# A nanobody against the thioesterase PaaD

A glutamate on a strand, close to the end of a helix, offers a negative charge at this site on the thioesterase PaaD. The binder is a nanobody with three binding loops, CDR1 to CDR3, numbered sequentially along its chain. All structures and binding effects here come from computation, not experiment.

Target: MSTGSITAREMFDADQASQALGIEISELAPGSATVTVTVGETMVNGHGITHGGYVFLLADTAFALACNGYEDSAVAARADIRFLRPTRLGDTLTAVATEKARGGRSGIYDVTVRNGNTVVAEFRGDSRTITR

Starting nanobody: QVQLQESGGGLVQAGGSLRLTCALSERFRNINLNGWFRQPPGKEREFVASLSRVQGTTHYTDSVKGRFTISRDNAENTLYLQMNSLKTEDTAVYYCAAGSFTKPDSTESYSYWGQGTQVTVSS

Predicted structure:
Amino acid sequence: MSTGSITAREMFDADQASQALGIEISELAPGSATVTVTVGETMVNGHGITHGGYVFLLADTAFALACNGYEDSAVAARADIRFLRPTRLGDTLTAVATEKARGGRSGIYDVTVRNGNTVVAEFRGDSRTITR
Amino acid sequence: QVQLQESGGGLVQAGGSLRLTCALSERFRNINLNGWFRQPPGKEREFVASLSRVQGTTHYTDSVKGRFTISRDNAENTLYLQMNSLKTEDTAVYYCAAGSFTKPDSTESYSYWGQGTQVTVSS
């Protein structure tokens, strides 16, 4: 197994929550990540609309992968999300995380969540590297 | 680090059947992508079959379509490859694999591999 993003891959493979939902990685590099999920029956409310917590979880997963693509491990220090459109059972959501700044022990990442070509949420996360 | 353990290989006559088993350690209970690859004598490792656990999606290489079936018993945390109508060209070391990337026929999508089990199909 080569180095590079090995910490991010190991973290994700052990992430029981993401694995249970079937979240998948399509792109992974230091400072960036793309993940997808198909909205399942356990993720919707009584109106068939995706609970916002799952949209947040998808975005948070992309953020975690992007910031853990370096030698040191990182954790979330802050995150916020703006929900722009509802999603529904059967939708396939794609979250793309992009590093906006990195300095010292801190990083800032934006995650755009799309349903097809439609932006459904915008997320920003602040990361902090941790000492092993 | 990670334990994936294949069993069920052996010698079988052409036209016969064999079922391979891969025991997955508990840490892989929820891992989404599972696959089988094989390495024929003198050749590179090649994709055989994959299963996306949550979506239930399967993929097969063309040469095994209709003859091989991948499945998983989630309660026993065990992956299977049922191989029917075996041909001599199916002779290979078979590997089970687990991972999380979206490209199920790429070895790079799988971070964890078993040790392999030999399948030999005699004419």

Mutations are always in the nanobody, and each design is compared with the working design, the best so far.

## The loops facing Arg9 and the target strand

Problem: Ser52Gly and Ser109Arg replace serines that graze target Glu24 and Arg9, respectively. Is binding preserved?

Solution: No, predicted binding falls sharply, and no reliable pose emerges. Repulsion from target Arg9 or a looser CDR2 could be responsible.

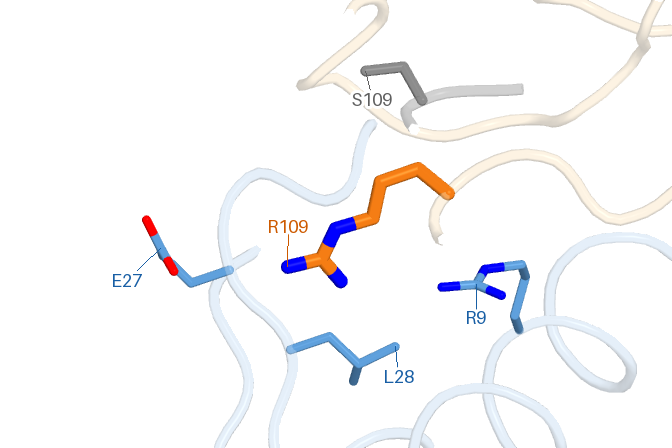
Ser109Arg near target Arg9, Glu27 and Leu28, with the old side chain gray, the new one orange and target residues blue. These views use one predicted model apiece and draw its polar contacts as dashes; only those that persist from model to model count as bonds in the text.

Problem: Thr102Tyr changes a residue that lies against target Glu24 and Ser26 and pairs backbones with Ile25. Glu108Asp shortens one whose backbone hydrogen-bonds to target Arg9. Is this design worth synthesizing for tighter binding?

Solution: Probably not; predicted binding is about the same. Asp108 keeps its bond, and Tyr102 rests on target Ile25 and Leu28, perhaps offsetting the loss of backbone pairing with Ile25 and of binder Asn32's bond to Glu24.

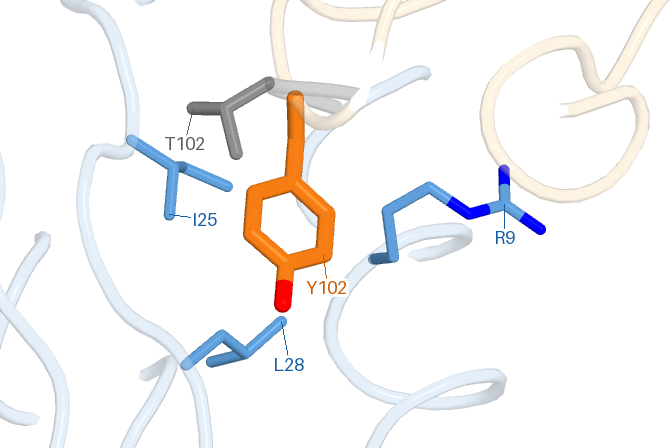
Thr102Tyr near target Arg9, Ile25 and Leu28, with the old binder overlaid on the new pose.

Problem: Ile31Pro and Gln55Gly alter light contacts, the first with target Gln19, the second with Gly22 and Glu24. Thr102Ser trims the strand-pairing residue, and Ser111Ala removes a hydroxyl at a position bonded to target Arg9. What is the expected effect?

Solution: Binding is expected to diminish greatly, with no dependable pose. Proline and glycine may disturb the loops, but no mutation can be singled out.

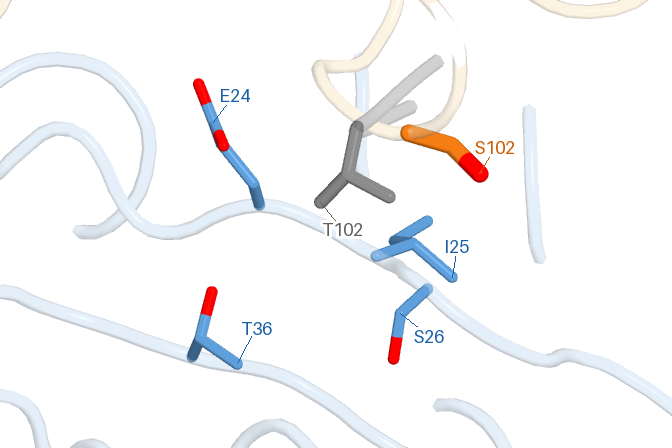
Thr102Ser overlaid on the earlier pose, near target Glu24, Ile25, Ser26 and Thr36.

## The contacts from helix to strand

Problem: Asn30Tyr replaces a residue that hydrogen-bonds to target Gln16 and touches Gln19 and Ala20. Ser52Arg and Gln55Arg lengthen residues skimming target Glu24. Phe101Trp enlarges the ring against target Arg9, Ile25 and Leu28. Is binding preserved?

Solution: Preserved and greatly improved, the prediction says, so this becomes the working design. Tyr30 covers the same helix residues without the hydrogen bond, Arg52 forms a salt bridge with target Glu24, Arg55 reaches Thr38, and Trp101 adds Met1 and Ser26. Charge pairing is a plausible contributor, though the four mutations arrive together.

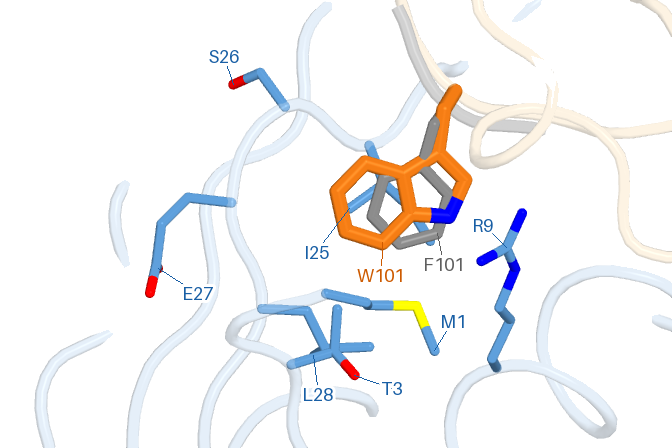
Phe101Trp among target residues including Arg9, Ile25 and Leu28.

Problem: Tyr30Phe removes a hydroxyl beside the target helix, and Arg55Gly removes the side chain on Thr38. Glu108Asp and Ser111Val alter residues bonded to target Arg9, with Ser111 also bonded to Asp13. Is this worth making?

Solution: No, it is predicted to bind worse. Phe30 and Asp108 keep their contacts, but Gly55 loses touch and Val111 only brushes its partners. Valine's inability to hydrogen-bond through its side chain may matter.

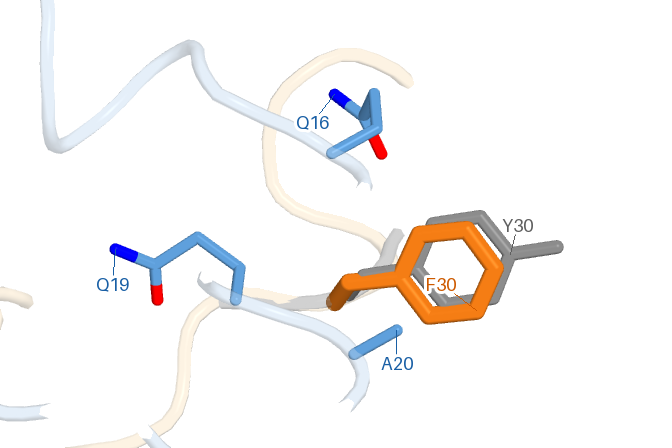
Tyr30Phe beside target Gln16, Gln19 and Ala20.

Problem: Ile31Thr changes a slight contact with target Asp13 and Gln19. Asn32Arg replaces a residue that touches Gly22 and bonds to Gln19 and Glu24. Glu108Arg and Ser109Gly alter residues whose backbones bond to target Arg9. What should we expect?

Solution: Much weaker predicted binding, without a credible pose. Arginine may crowd position 32 or, at 108, repel target Arg9.

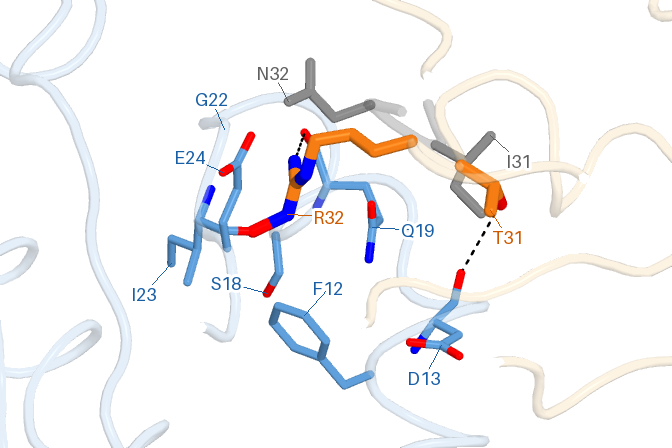
Asn32Arg and Ile31Thr near target residues including Gln19, Gly22 and Glu24.

Problem: Ile31Thr, at that same slight contact, now comes with Pro104Val, where proline has no lasting target contact. Does binding survive?

Solution: Yes, it is predicted to improve, and the working design takes both mutations. Thr31 only grazes target Gln19 and Val104 makes no stable contact, so the contacts leave the gain unexplained.

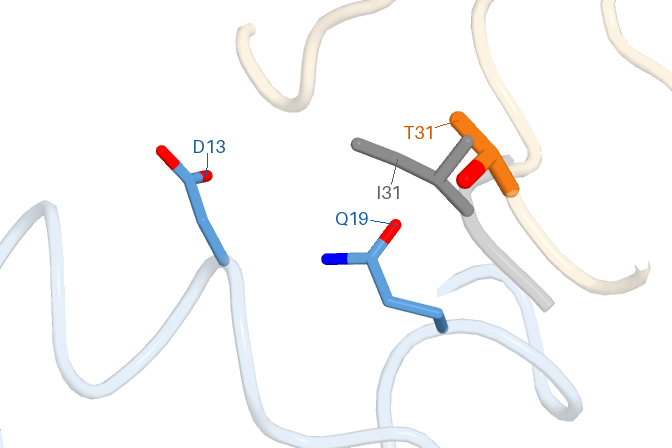
Ile31Thr beside target Asp13 and Gln19.

## CDR2 and its neighbors around Glu24

Problem: Arg52Asn and Arg55Ser replace the arginines meeting target Glu24 and Thr38, respectively. Is synthesis worthwhile?

Solution: No, modelled binding is far worse and the pose is uncertain. Neutral, shorter asparagine cannot form the salt bridge, a likely cost, although position 55 changes too.

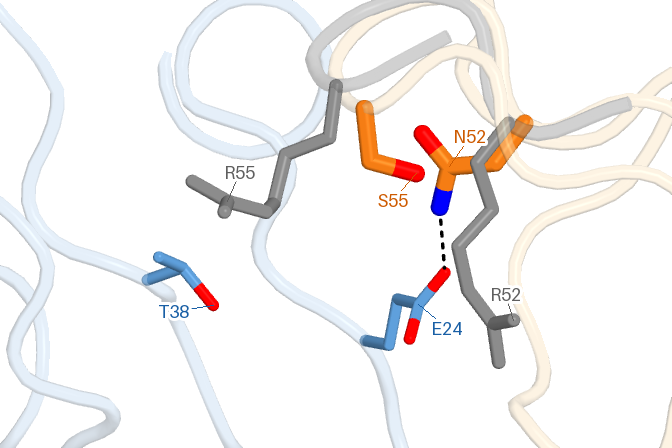
Arg52Asn and Arg55Ser near target Glu24 and Thr38.

Problem: Arg53Gly removes a side chain now bonded to the backbone of target Ala20. Ser109Asn changes a residue whose backbone bonds to target Arg9. What effect is expected?

Solution: A large predicted loss, with no trustworthy pose. Arginine suits the exposed carbonyls at a helix end, so its removal may be the cause, but Asn109 could contribute.

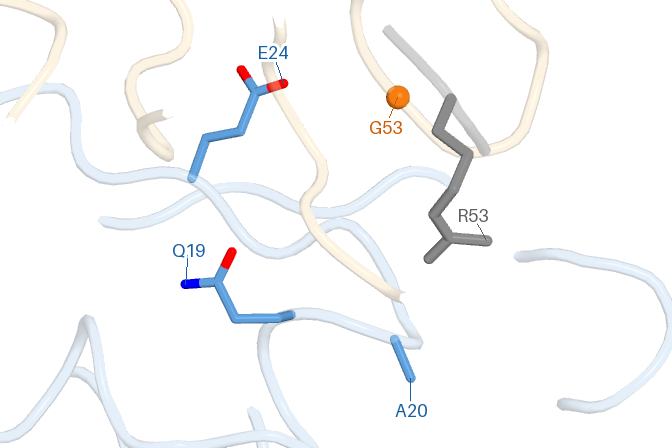
Arg53Gly overlaid on the earlier pose, near target Gln19, Ala20 and Glu24.

Problem: Thr31Ile reverts a residue grazing target Gln19, Asn34Thr changes one without steady contact, and Arg55Thr shortens the one on Thr38. Trp101Phe shrinks the ring touching target Arg9 and Ile25 through Leu28. Is binding preserved?

Solution: Yes, essentially preserved in the prediction; the working design stays. Ile31 settles against target Gln19, which also gains a bond from binder Ser100. Phe101 retains Arg9, Ile25 and Leu28, while Thr34 and Thr55 make no lasting contact. The Thr38 contact seems dispensable here.

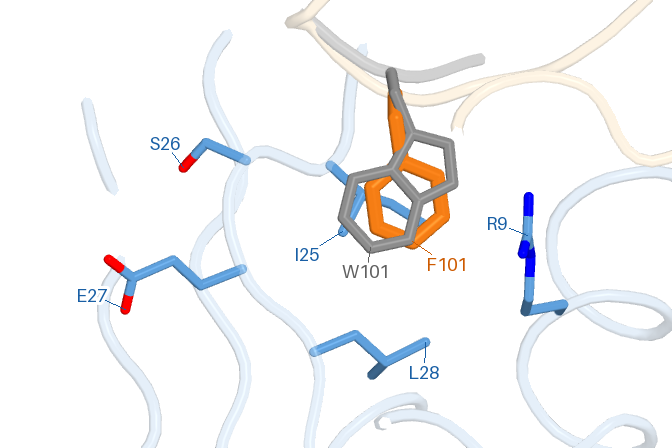
Trp101Phe near target Arg9 and Ile25 through Leu28.

Problem: Asn32Ser and Arg52Lys change partners of target Glu24, Arg55Leu changes the Thr38 contact, and Gly99Thr adds bulk where glycine skims Gln19. Is this one worth synthesizing?

Solution: No, it is expected to bind far worse, and no convincing pose appears. Keeping a positive charge at 52 is not enough in this combination; altered bonding to target Glu24 or crowding at 99 may explain why.

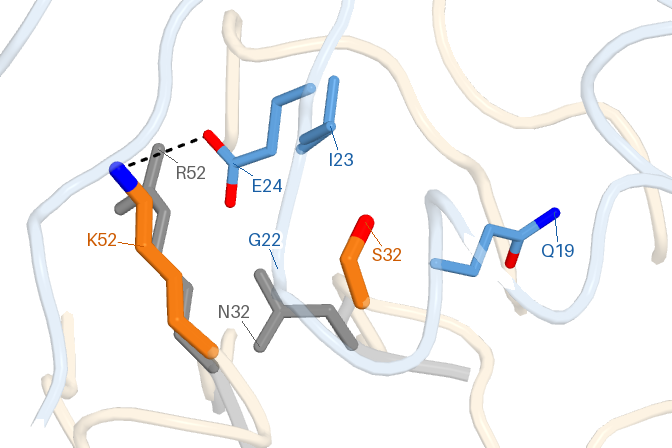
Asn32Ser and Arg52Lys near target Gln19, Gly22, Ile23 and Glu24.

## The nonpolar contacts of CDR3 and CDR2

Problem: Trp101Phe again shrinks the ring between target Arg9 and the strand, while Tyr110Leu replaces a ring brushing Arg9. What is the expected effect?

Solution: Binding is expected to diminish. Leu110 lies against target Arg9 and Glu10, but Phe101 merely grazes Arg9, and binder Ser100 and Thr102 lose their backbone pairing with Ile25. CDR3 seems to shift away from the strand.

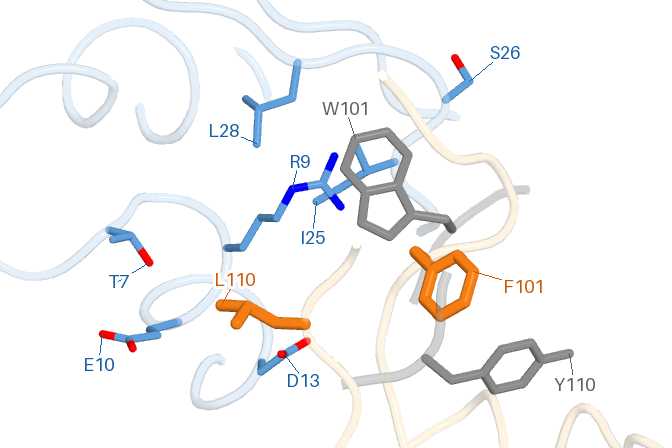
Trp101Phe and Tyr110Leu among target residues including Arg9, Glu10 and Ile25.

Problem: Trp101Phe now comes alone, replacing the ring on target Arg9 and Ile25 through Leu28. Is binding preserved?

Solution: Preserved and improved, by prediction, and the mutation joins the working design. Phe101 touches target Arg9, Ile25 and Leu28, giving up Ser26 and Glu27. The smaller ring may fit better, which points to Tyr110Leu as the previous design's liability.

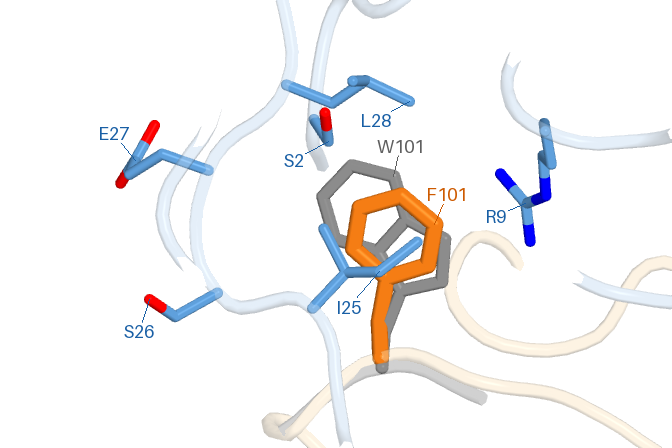
Trp101Phe near target Ser2, Arg9 and Ile25 through Leu28.

Problem: Val54Asp changes the residue resting on target Leu21 and Gly22. Is it worth making?

Solution: No, predicted binding drops steeply and no reliable pose remains. This lone mutation probably puts a poorly compensated charge against a nonpolar patch.

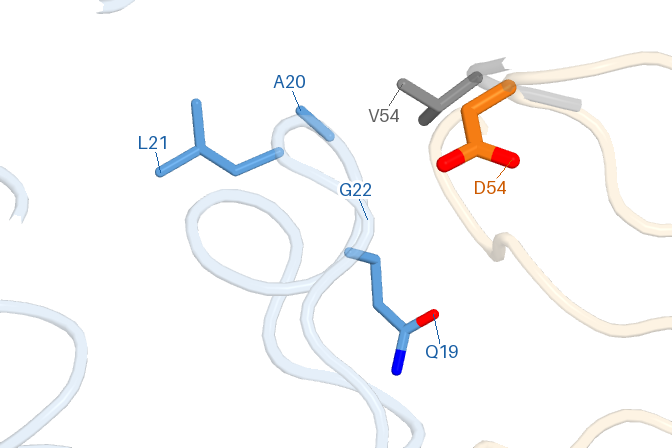
Val54Asp beside target Gln19, Ala20, Leu21 and Gly22.

Problem: Arg27Trp changes a residue whose backbone bonds to target Gln16. Phe101Leu replaces the ring on Arg9, Ile25 and Leu28, while Tyr110Phe and Tyr112His alter rings grazing target Arg9 and resting on Asp13, respectively. What should we expect?

Solution: A large drop in predicted binding. Trp27 trades its bond for contact with target Asp13 and Ala14, and Leu101 no longer reaches Leu28. Phe110 and His112 keep their contacts, while target Arg9 bonds to binder Ser100 instead of Ser111. The losses may add up, but none is isolated.

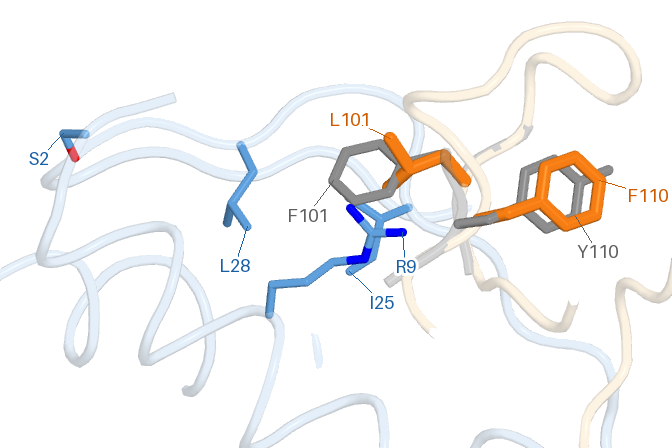
Phe101Leu and Tyr110Phe near target Ser2, Arg9, Ile25 and Leu28.

## The whole interface

The best design comes from making Trp101Phe alone. It differs from the start by Asn30Tyr, Ile31Thr, Ser52Arg, Gln55Arg and Pro104Val, and is predicted to bind far better, with a confidently modelled interface.

Final nanobody: QVQLQESGGGLVQAGGSLRLTCALSERFRYTNLNGWFRQPPGKEREFVASLRRVRGTTHYTDSVKGRFTISRDNAENTLYLQMNSLKTEDTAVYYCAAGSFTKVDSTESYSYWGQGTQVTVSS

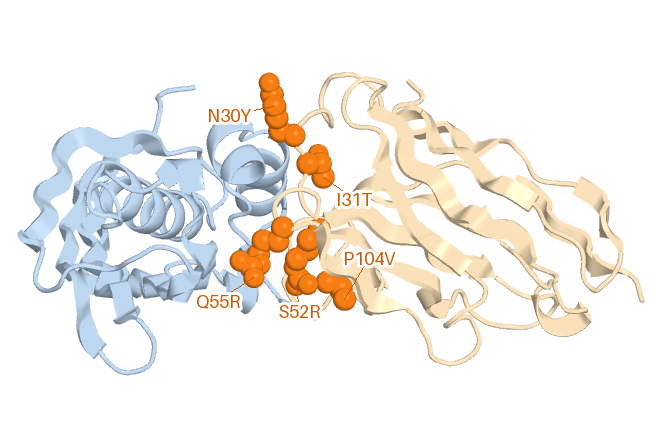
The final complex, with the target pale blue, the binder pale orange and side chains that differ from the start as orange spheres.

The predictions favor meeting target Glu24 with binder Arg52 and Asn32, and the helix end with Tyr30 and Arg53. Target Leu21 and Gly22 suit a small nonpolar side chain like binder Val54. In CDR3, they favor phenylalanine over tryptophan at 101, against target Arg9, Ile25 and Leu28, with Ser100 and Thr102 pairing backbones with Ile25. Binder Ser111 supplies a hydroxyl for target Arg9 and Asp13, and Tyr110 appears worth keeping.

The clearest mutation to avoid is aspartate at 54. Glycine in CDR2, replacements for Arg52 and new arginines near target Arg9 also fare poorly in the predictions, though only in combination with other mutations.